The target was the HTH-type transcriptional repressor NicR: MTTKLYMLEEQVGFIMRLAGQRHSGIFKAHALLGLTPAQFSVLIKVLELGECSQNDLGRKTAMDVATIKGVVERLRARDLVYVKPDPSDKRRALVVPIEGTKAMAQDLKDAGHQIIKETLEPLSVSESELFLTLLAKIS

The starting design was an 89-residue minibinder: MSKDEELKKLLKKFRKAMKKFFKNKDKYPKLIRIYLEEIAFSIEYLLENPGSFWALESLVATISYLMRDDPEFAKKASKYKKKFEEFMR

Predicted structure:
Amino acid sequence: MTTKLYMLEEQVGFIMRLAGQRHSGIFKAHALLGLTPAQFSVLIKVLELGECSQNDLGRKTAMDVATIKGVVERLRARDLVYVKPDPSDKRRALVVPIEGTKAMAQDLKDAGHQIIKETLEPLSVSESELFLTLLAKIS
Amino acid sequence: MSKDEELKKLLKKFRKAMKKFFKNKDKYPKLIRIYLEEIAFSIEYLLENPGSFWALESLVATISYLMRDDPEFAKKASKYKKKFEEFMR
């Protein structure tokens, strides 16, 4: 063990927490419709796919079953999506964006791009590419 | 007292402190009413599911949104938001 590895300011958990706090503040500054991060992630994914089973959305957004169910319920209560039975398996629910939600898809994507741009602003282009690669490796 | 029991106690205190806002939600503009409805839902969900990270994250985010838009709410909610954030980390 070396003494350099025990300084709090150099611990990866601490650094990730600080970066997460900064990203959260940037997200909140750009959130459309007051969407929470989970609601935004699910809404963006369902817009990308056109429609998607609730369970598939959970997998694609890295959310467990209880979490995706709760998030979809909030999106439905806000009239951003609707839910219909899957014709091929009525135990499955399909989540579908309403037309008004489809019309705002570009605005949501633009907000997401601005969040990315501001979050990565302190990095050069090459640093951003390396950072994302390395961060993905430890995710 | 367990972490879950501490959170439930905090949620009940917050719900009581914000009762005026919840009672009068229909007097607010649509976006503020949506925030209040989301906060109310998150409180009740967390009382039944105190381990739900997504619901706690939703509560804190929505409190933050309403604090930007309503200074009276911000004055009352500020200390509660800080306490909820401690449960996230």

The site on NicR comprised a loop around Gly34 and Leu35 and the nearby helices, which displayed the basic residues Lys28, Arg74 and Arg78. From the binder's second helix, Ile34, Glu38 and Phe41 faced the two arginines. From its third, Trp54 lay against target Thr67, Glu57 against Pro37, and Tyr65 and Arg68 against Lys28. All structures and binding outcomes described here were computed rather than measured. Each candidate was made from, and compared with, the best design so far, called the template.

## Candidate 1: Leu31→Phe + Arg89→Lys

In the Leu31→Phe + Arg89→Lys variant, predicted recognition of the target was much poorer. Binder Leu31, in the second helix, had only grazed target Leu33, as the terminal Arg89 had grazed target Arg17. The variant could not be placed reliably on NicR, a result that such marginal contacts did not explain.

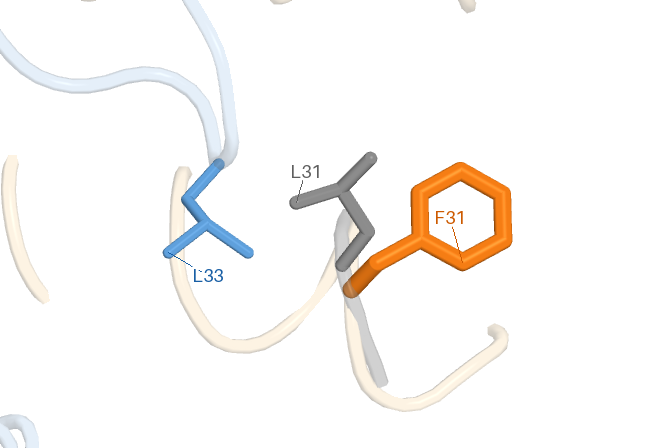
Leu31→Phe is overlaid on the template's pose near target Leu33, with the old side chain gray, the new one orange and the target's residues blue. Only one of the repeated predictions is pictured each time, with dashes for its possible hydrogen bonds; the text counts only contacts that most of the models share.

## Candidate 2: Arg68→Asn

Arg68→Asn appeared to impair predicted binding severely. The arginine had rested against target Lys28 and donated a hydrogen bond to its backbone. Asparagine can also donate hydrogen bonds, but it was probably too short to span the gap, and no convincing complex emerged.

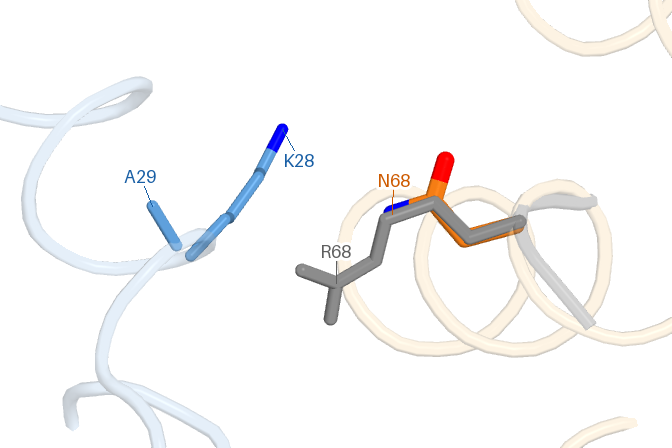
Arg68→Asn is overlaid on the template's pose beside target Lys28 and Ala29.

## Candidate 3: Tyr65→Asp + Arg68→Gln

The Tyr65→Asp + Arg68→Gln variant was set against the template, and its computed binding was far inferior. Binder Tyr65 had covered target Lys28, Ala31, Gly34 and Leu35 and hydrogen-bonded to the Leu35 backbone. Aspartate offers no comparable surface, but Arg68 was removed as well, so the loss of a dependable binding mode could not be assigned to either change.

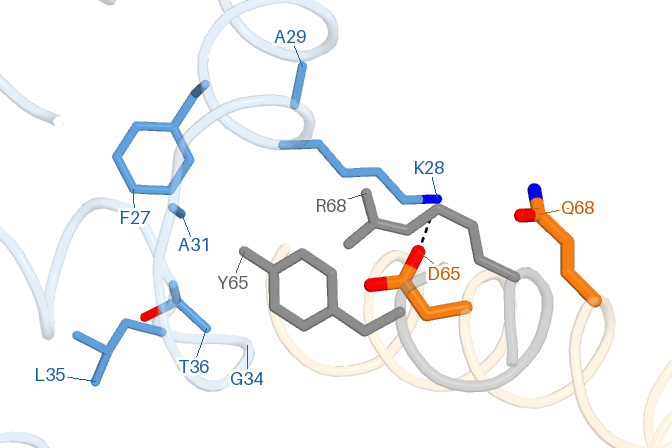
Tyr65→Asp + Arg68→Gln is shown with target residues including Lys28, Ala31, Gly34 and Leu35.

## Candidate 4: Ser52→Asn + Arg89→Gln

In the Ser52→Asn + Arg89→Gln variant, modelled recognition was better. Ser52, in a binder loop, had made no lasting contact, whereas the longer asparagine hydrogen-bonded to target Thr67. Binder Ser58 also gained a hydrogen bond to target Thr36, while Gln89 merely brushed target Arg17, as arginine had. The new bonds may have helped, as may the removal of a positive charge near Arg17. This candidate became the template.

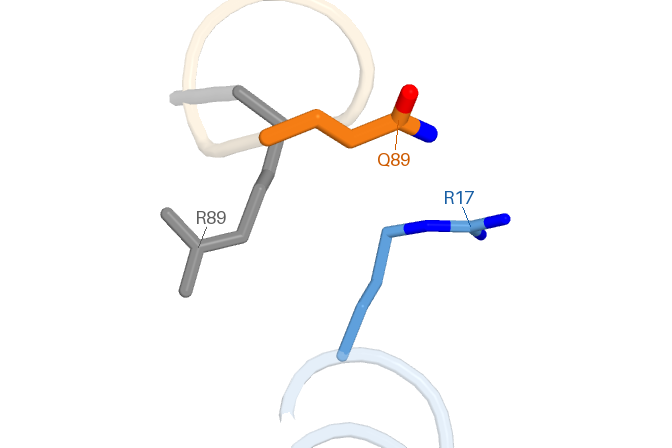
Arg89→Gln is shown beside target Arg17.

## Candidate 5: Glu38→Asp

Glu38→Asp appeared to have essentially no effect on predicted binding. The shorter acid kept the hydrogen bond to target Gln39 and the salt bridge to Arg74, exchanging its packing against Arg74 for a salt bridge to Arg78. Binder Phe41, Tyr45 and Ala61 gained packing against target Gly70, Ala66 and Thr36, respectively, without net benefit. Either acid apparently suited this basic patch, and the template was retained.

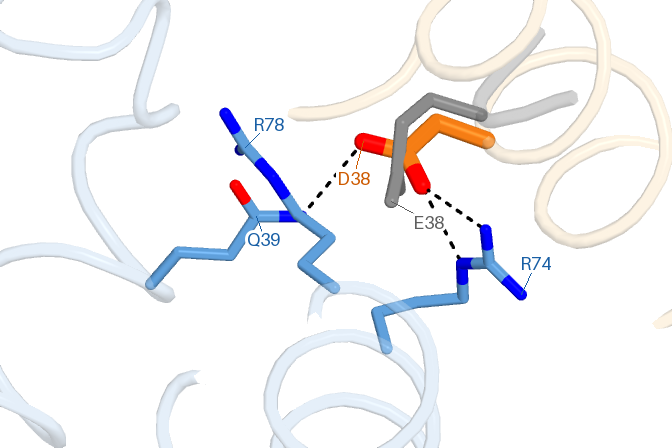
Glu38→Asp is shown with target Gln39, Arg74 and Arg78.

## Candidate 6: Glu57→Arg + Leu66→Ala

Compared with the template, Glu57→Arg + Leu66→Ala was far inferior in predicted binding and had no well-defined position on the target. In the third helix, Glu57 had leaned on target Pro37, while Leu66 had no persistent target contact. An added positive charge may have suited the basic site poorly, or the loss of leucine may have loosened the binder's own fold.

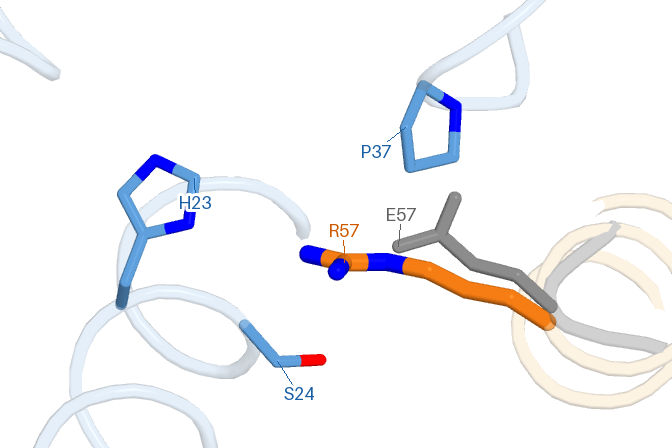
Glu57→Arg is overlaid on the template's pose near target His23, Ser24 and Pro37.

## Candidate 7: Phe41→Asn

In the Phe41→Asn variant, computed recognition was much poorer, and the complex became uncertain. The phenyl ring had lain against target Arg74, whose long side chain and flat guanidinium group make good partners for an aromatic face. A small polar amide probably could not replace that packing.

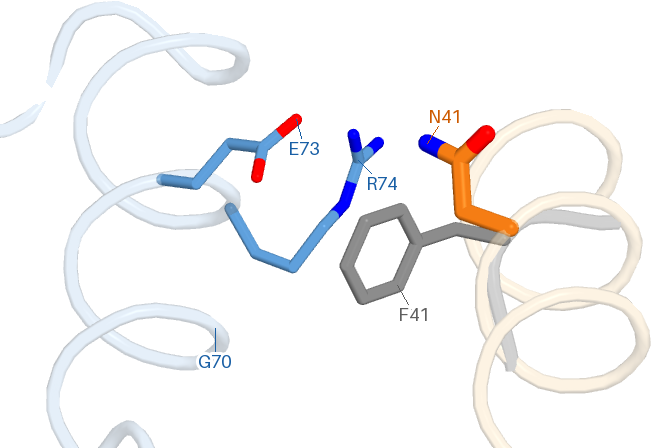
Phe41→Asn is overlaid on the template's pose beside target Gly70, Glu73 and Arg74.

## Candidate 8: Trp54→Lys + Arg68→Lys

Trp54→Lys + Arg68→Lys appeared to impair modelled binding greatly, leaving no credible docked arrangement. In the template, Trp54 had spread across target Ala38, Met63 and Thr67, and Arg68 had bonded to the backbone of target Lys28. Lysine reproduces neither the broad indole surface nor arginine's hydrogen-bonding geometry, so either substitution could have been responsible.

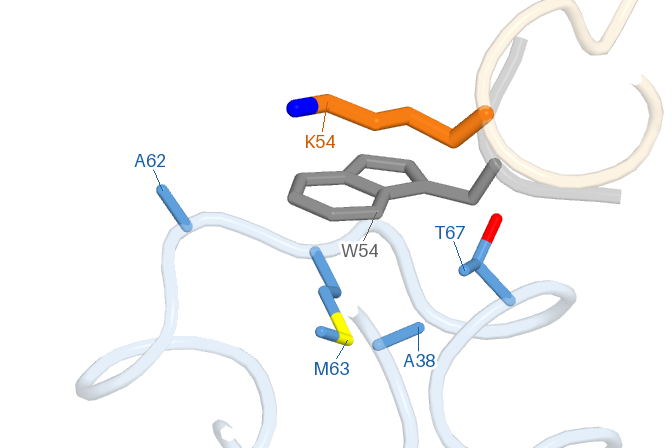
Trp54→Lys is overlaid on the template's pose among target Ala38, Ala62, Met63 and Thr67.

## Candidate 9: Tyr45→Asp + Ser64→Gly

When Tyr45→Asp + Ser64→Gly was set against the template, its predicted binding was inferior. Tyr45, in the second helix, had hydrogen-bonded to the backbone of target Ala66, whereas aspartate made no stable contact. Gly64, like serine, only skimmed target Lys28. Binder Tyr35 lost its packing against target Gly34, although Glu37 gained a salt bridge to target Arg74 and Phe41 reached target Gly70. A short, charged residue at 45 and a helix-weakening glycine at 64 were both plausible causes.

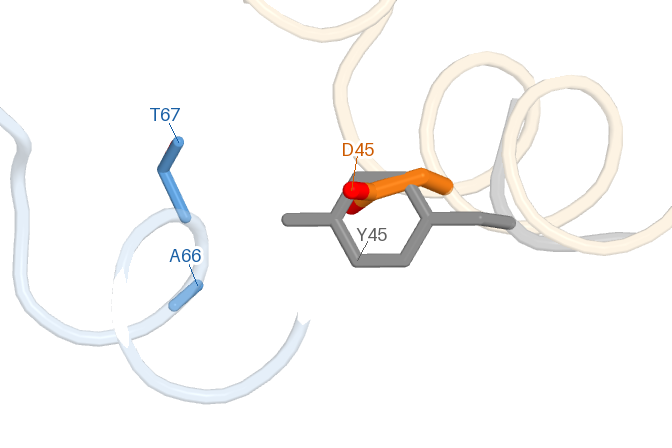
Tyr45→Asp is shown beside target Ala66 and Thr67.

## Candidate 10: Glu57→Ser + Ser58→Asp

With Glu57→Ser + Ser58→Asp, recognition was predicted to be much poorer, and no trustworthy complex was obtained. Binder Glu57 had contacted target Pro37, while Ser58 had nestled against Thr36 and hydrogen-bonded to it. Serine at 57 may have fallen short of the proline, or a carboxylate at 58 may have been costly to bury.

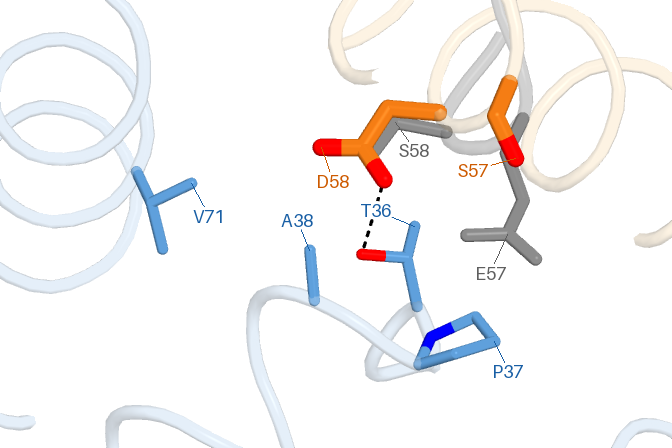
Glu57→Ser + Ser58→Asp is shown with target Thr36, Pro37, Ala38 and Val71.

## Candidate 11: Tyr35→Lys + Phe41→Trp

Tyr35→Lys + Phe41→Trp appeared to weaken computed binding sharply, and the binder's placement became unreliable. Tyr35 had rested on target Gly34, and Phe41 on target Arg74. Lysine lacks a flat face to lay over glycine, and tryptophan, though aromatic, may have been too bulky. The two effects were not separated.

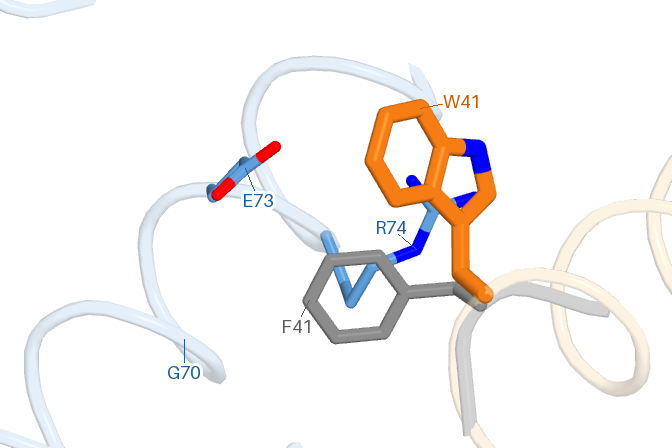
Phe41→Trp is overlaid on the template's pose near target Gly70, Glu73 and Arg74.

## Candidate 12: Tyr45→Met

The Tyr45→Met variant was compared with the template, and its predicted binding was superior. Methionine gave up the hydrogen bond to the target Ala66 backbone and touched Ala66 and Thr67 only lightly. Binder Glu37 gained a salt bridge to target Arg74, and Phe41 gained packing against Gly70, but both had also appeared in candidate 9 and so did not guarantee improvement. A nonpolar residue at 45 may have let the helix settle more favorably. This candidate became the template.

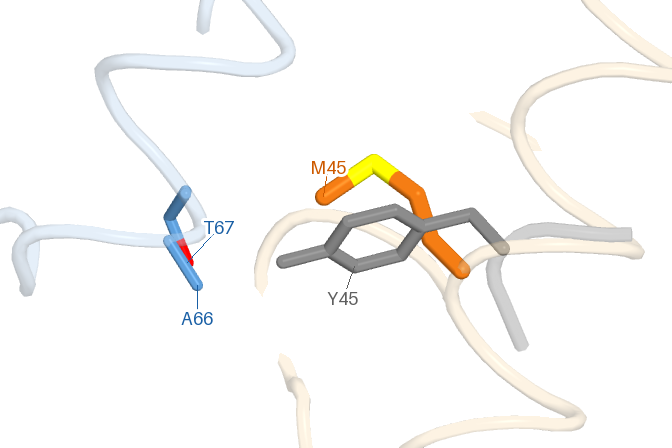
Tyr45→Met is shown beside target Ala66 and Thr67.

## Candidate 13: Glu37→Lys + Phe41→Met

In the Glu37→Lys + Phe41→Met variant, modelled recognition was far poorer, with no dependable binding mode. Binder Glu37 had paired with target Arg74, and Phe41 had covered Gly70, Glu73 and Arg74. Lysine would be expected to repel the arginine, while methionine preserves hydrophobicity without a ring's shape. Either change, or both, could have caused the decline.

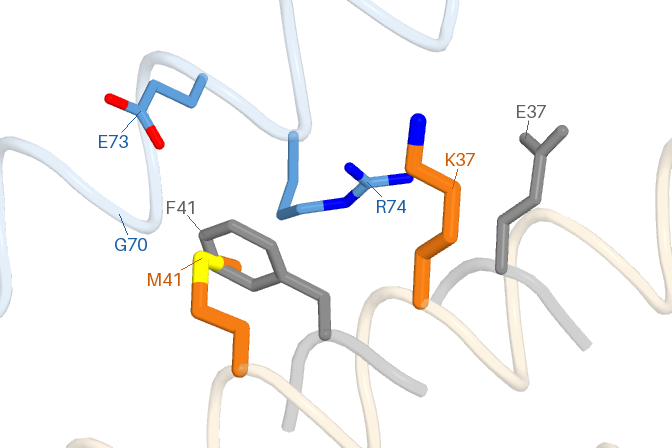
Glu37→Lys + Phe41→Met is shown with target Gly70, Glu73 and Arg74.

## Candidate 14: Glu38→Asp + Ala61→Ile

Glu38→Asp + Ala61→Ile appeared to improve predicted binding. Ala61, in the third helix, had scarcely reached target Lys28 and Pro37, whereas isoleucine packed against both. Asp38 kept the hydrogen bond to target Gln39 and the salt bridges to Arg74 and Arg78 but no longer packed against Arg74, and binder Tyr65 lost contact with target Ala31. Because Glu38→Asp alone had been neutral on an earlier template, the filling of space by isoleucine was the likelier source of the gain. Both substitutions were carried forward.

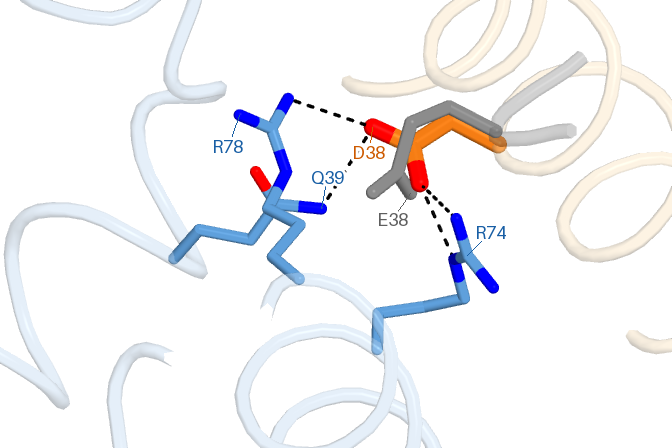
Glu38→Asp is shown among target Gln39, Arg74 and Arg78.

## Candidate 15: Ile61→Gln + Gln89→Val

Set against the template, Ile61→Gln + Gln89→Val was inferior in computed binding. Gln61 stayed against target Pro37 and hydrogen-bonded to Ser24, but lost the packing against Lys28. At the binder's terminus, valine still contacted target Arg17, but the hydrogen bond from the Gln89 backbone disappeared. The new polar contact apparently did not repay these losses, and the template was kept.

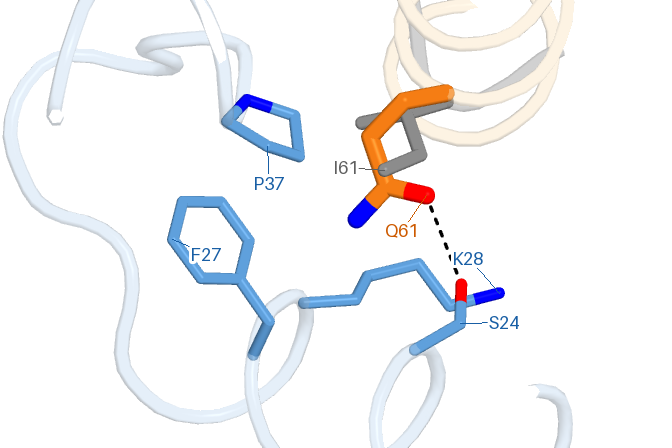
Ile61→Gln is shown with target Ser24, Phe27, Lys28 and Pro37.

## Candidate 16: Met45→Phe

In the Met45→Phe variant, predicted recognition was intact but no better. Methionine had packed against target Thr67 in this template, whereas phenylalanine lay against Ala66. The salt bridge from binder Glu37 to target Arg74 and the hydrogen bond from the Gln89 backbone to target Arg17 both vanished, suggesting that neither was essential. Either nonpolar side chain seemed acceptable, and methionine was retained.

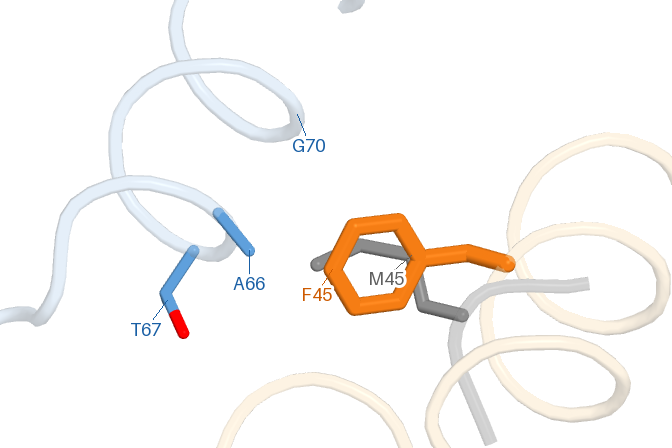
Met45→Phe is shown beside target Ala66, Thr67 and Gly70.

## What the predictions favored

The best design overall was candidate 14: MSKDEELKKLLKKFRKAMKKFFKNKDKYPKLIRIYLEDIAFSIEMLLENPGNFWALESLVITISYLMRDDPEFAKKASKYKKKFEEFMQ

It carried Glu38→Asp + Tyr45→Met + Ser52→Asn + Ala61→Ile + Arg89→Gln. Its interface was modelled with confidence, and its predicted binding was far better than that of the starting design.

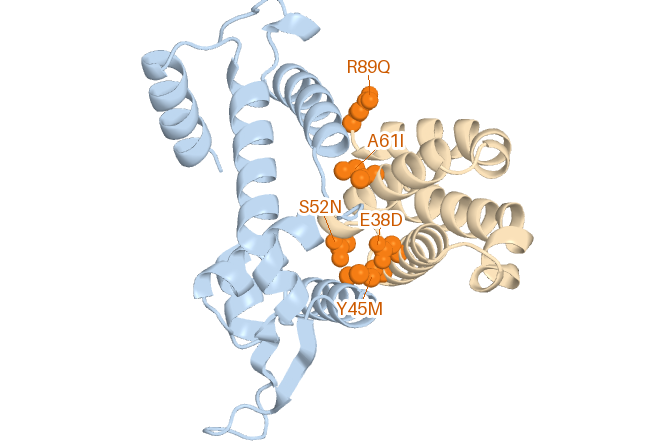
The whole final complex is shown with the target pale blue, the binder pale orange and the side chains that differ from the start as orange spheres.

Along the binder's second helix, the predictions favored an acid of either length at 38, facing target Gln39, Arg74 and Arg78, and phenylalanine at 41, over Gly70, Glu73 and Arg74. Position 45 did best with a nonpolar methionine or phenylalanine. Along the third helix, they favored isoleucine at 61, against target Lys28 and Pro37, and arginine at 68, although that arginine was no longer among the best design's steady contacts.

Evidence from paired substitutions was less specific. It supported keeping aromatic residues at binder positions 35 and 65 against the target's Gly34 loop, tryptophan at 54 and asparagine at 52 near target Thr67, and glutamate at 57 and serine at 58 against target Pro37 and Thr36.

The predictions disfavored small polar replacements for binder Phe41 or Arg68, and every pair that introduced a positive charge at 35, 37, 54 or 57 fared badly. At 45 and 61, they leaned toward nonpolar side chains even where a polar one offered a hydrogen bond.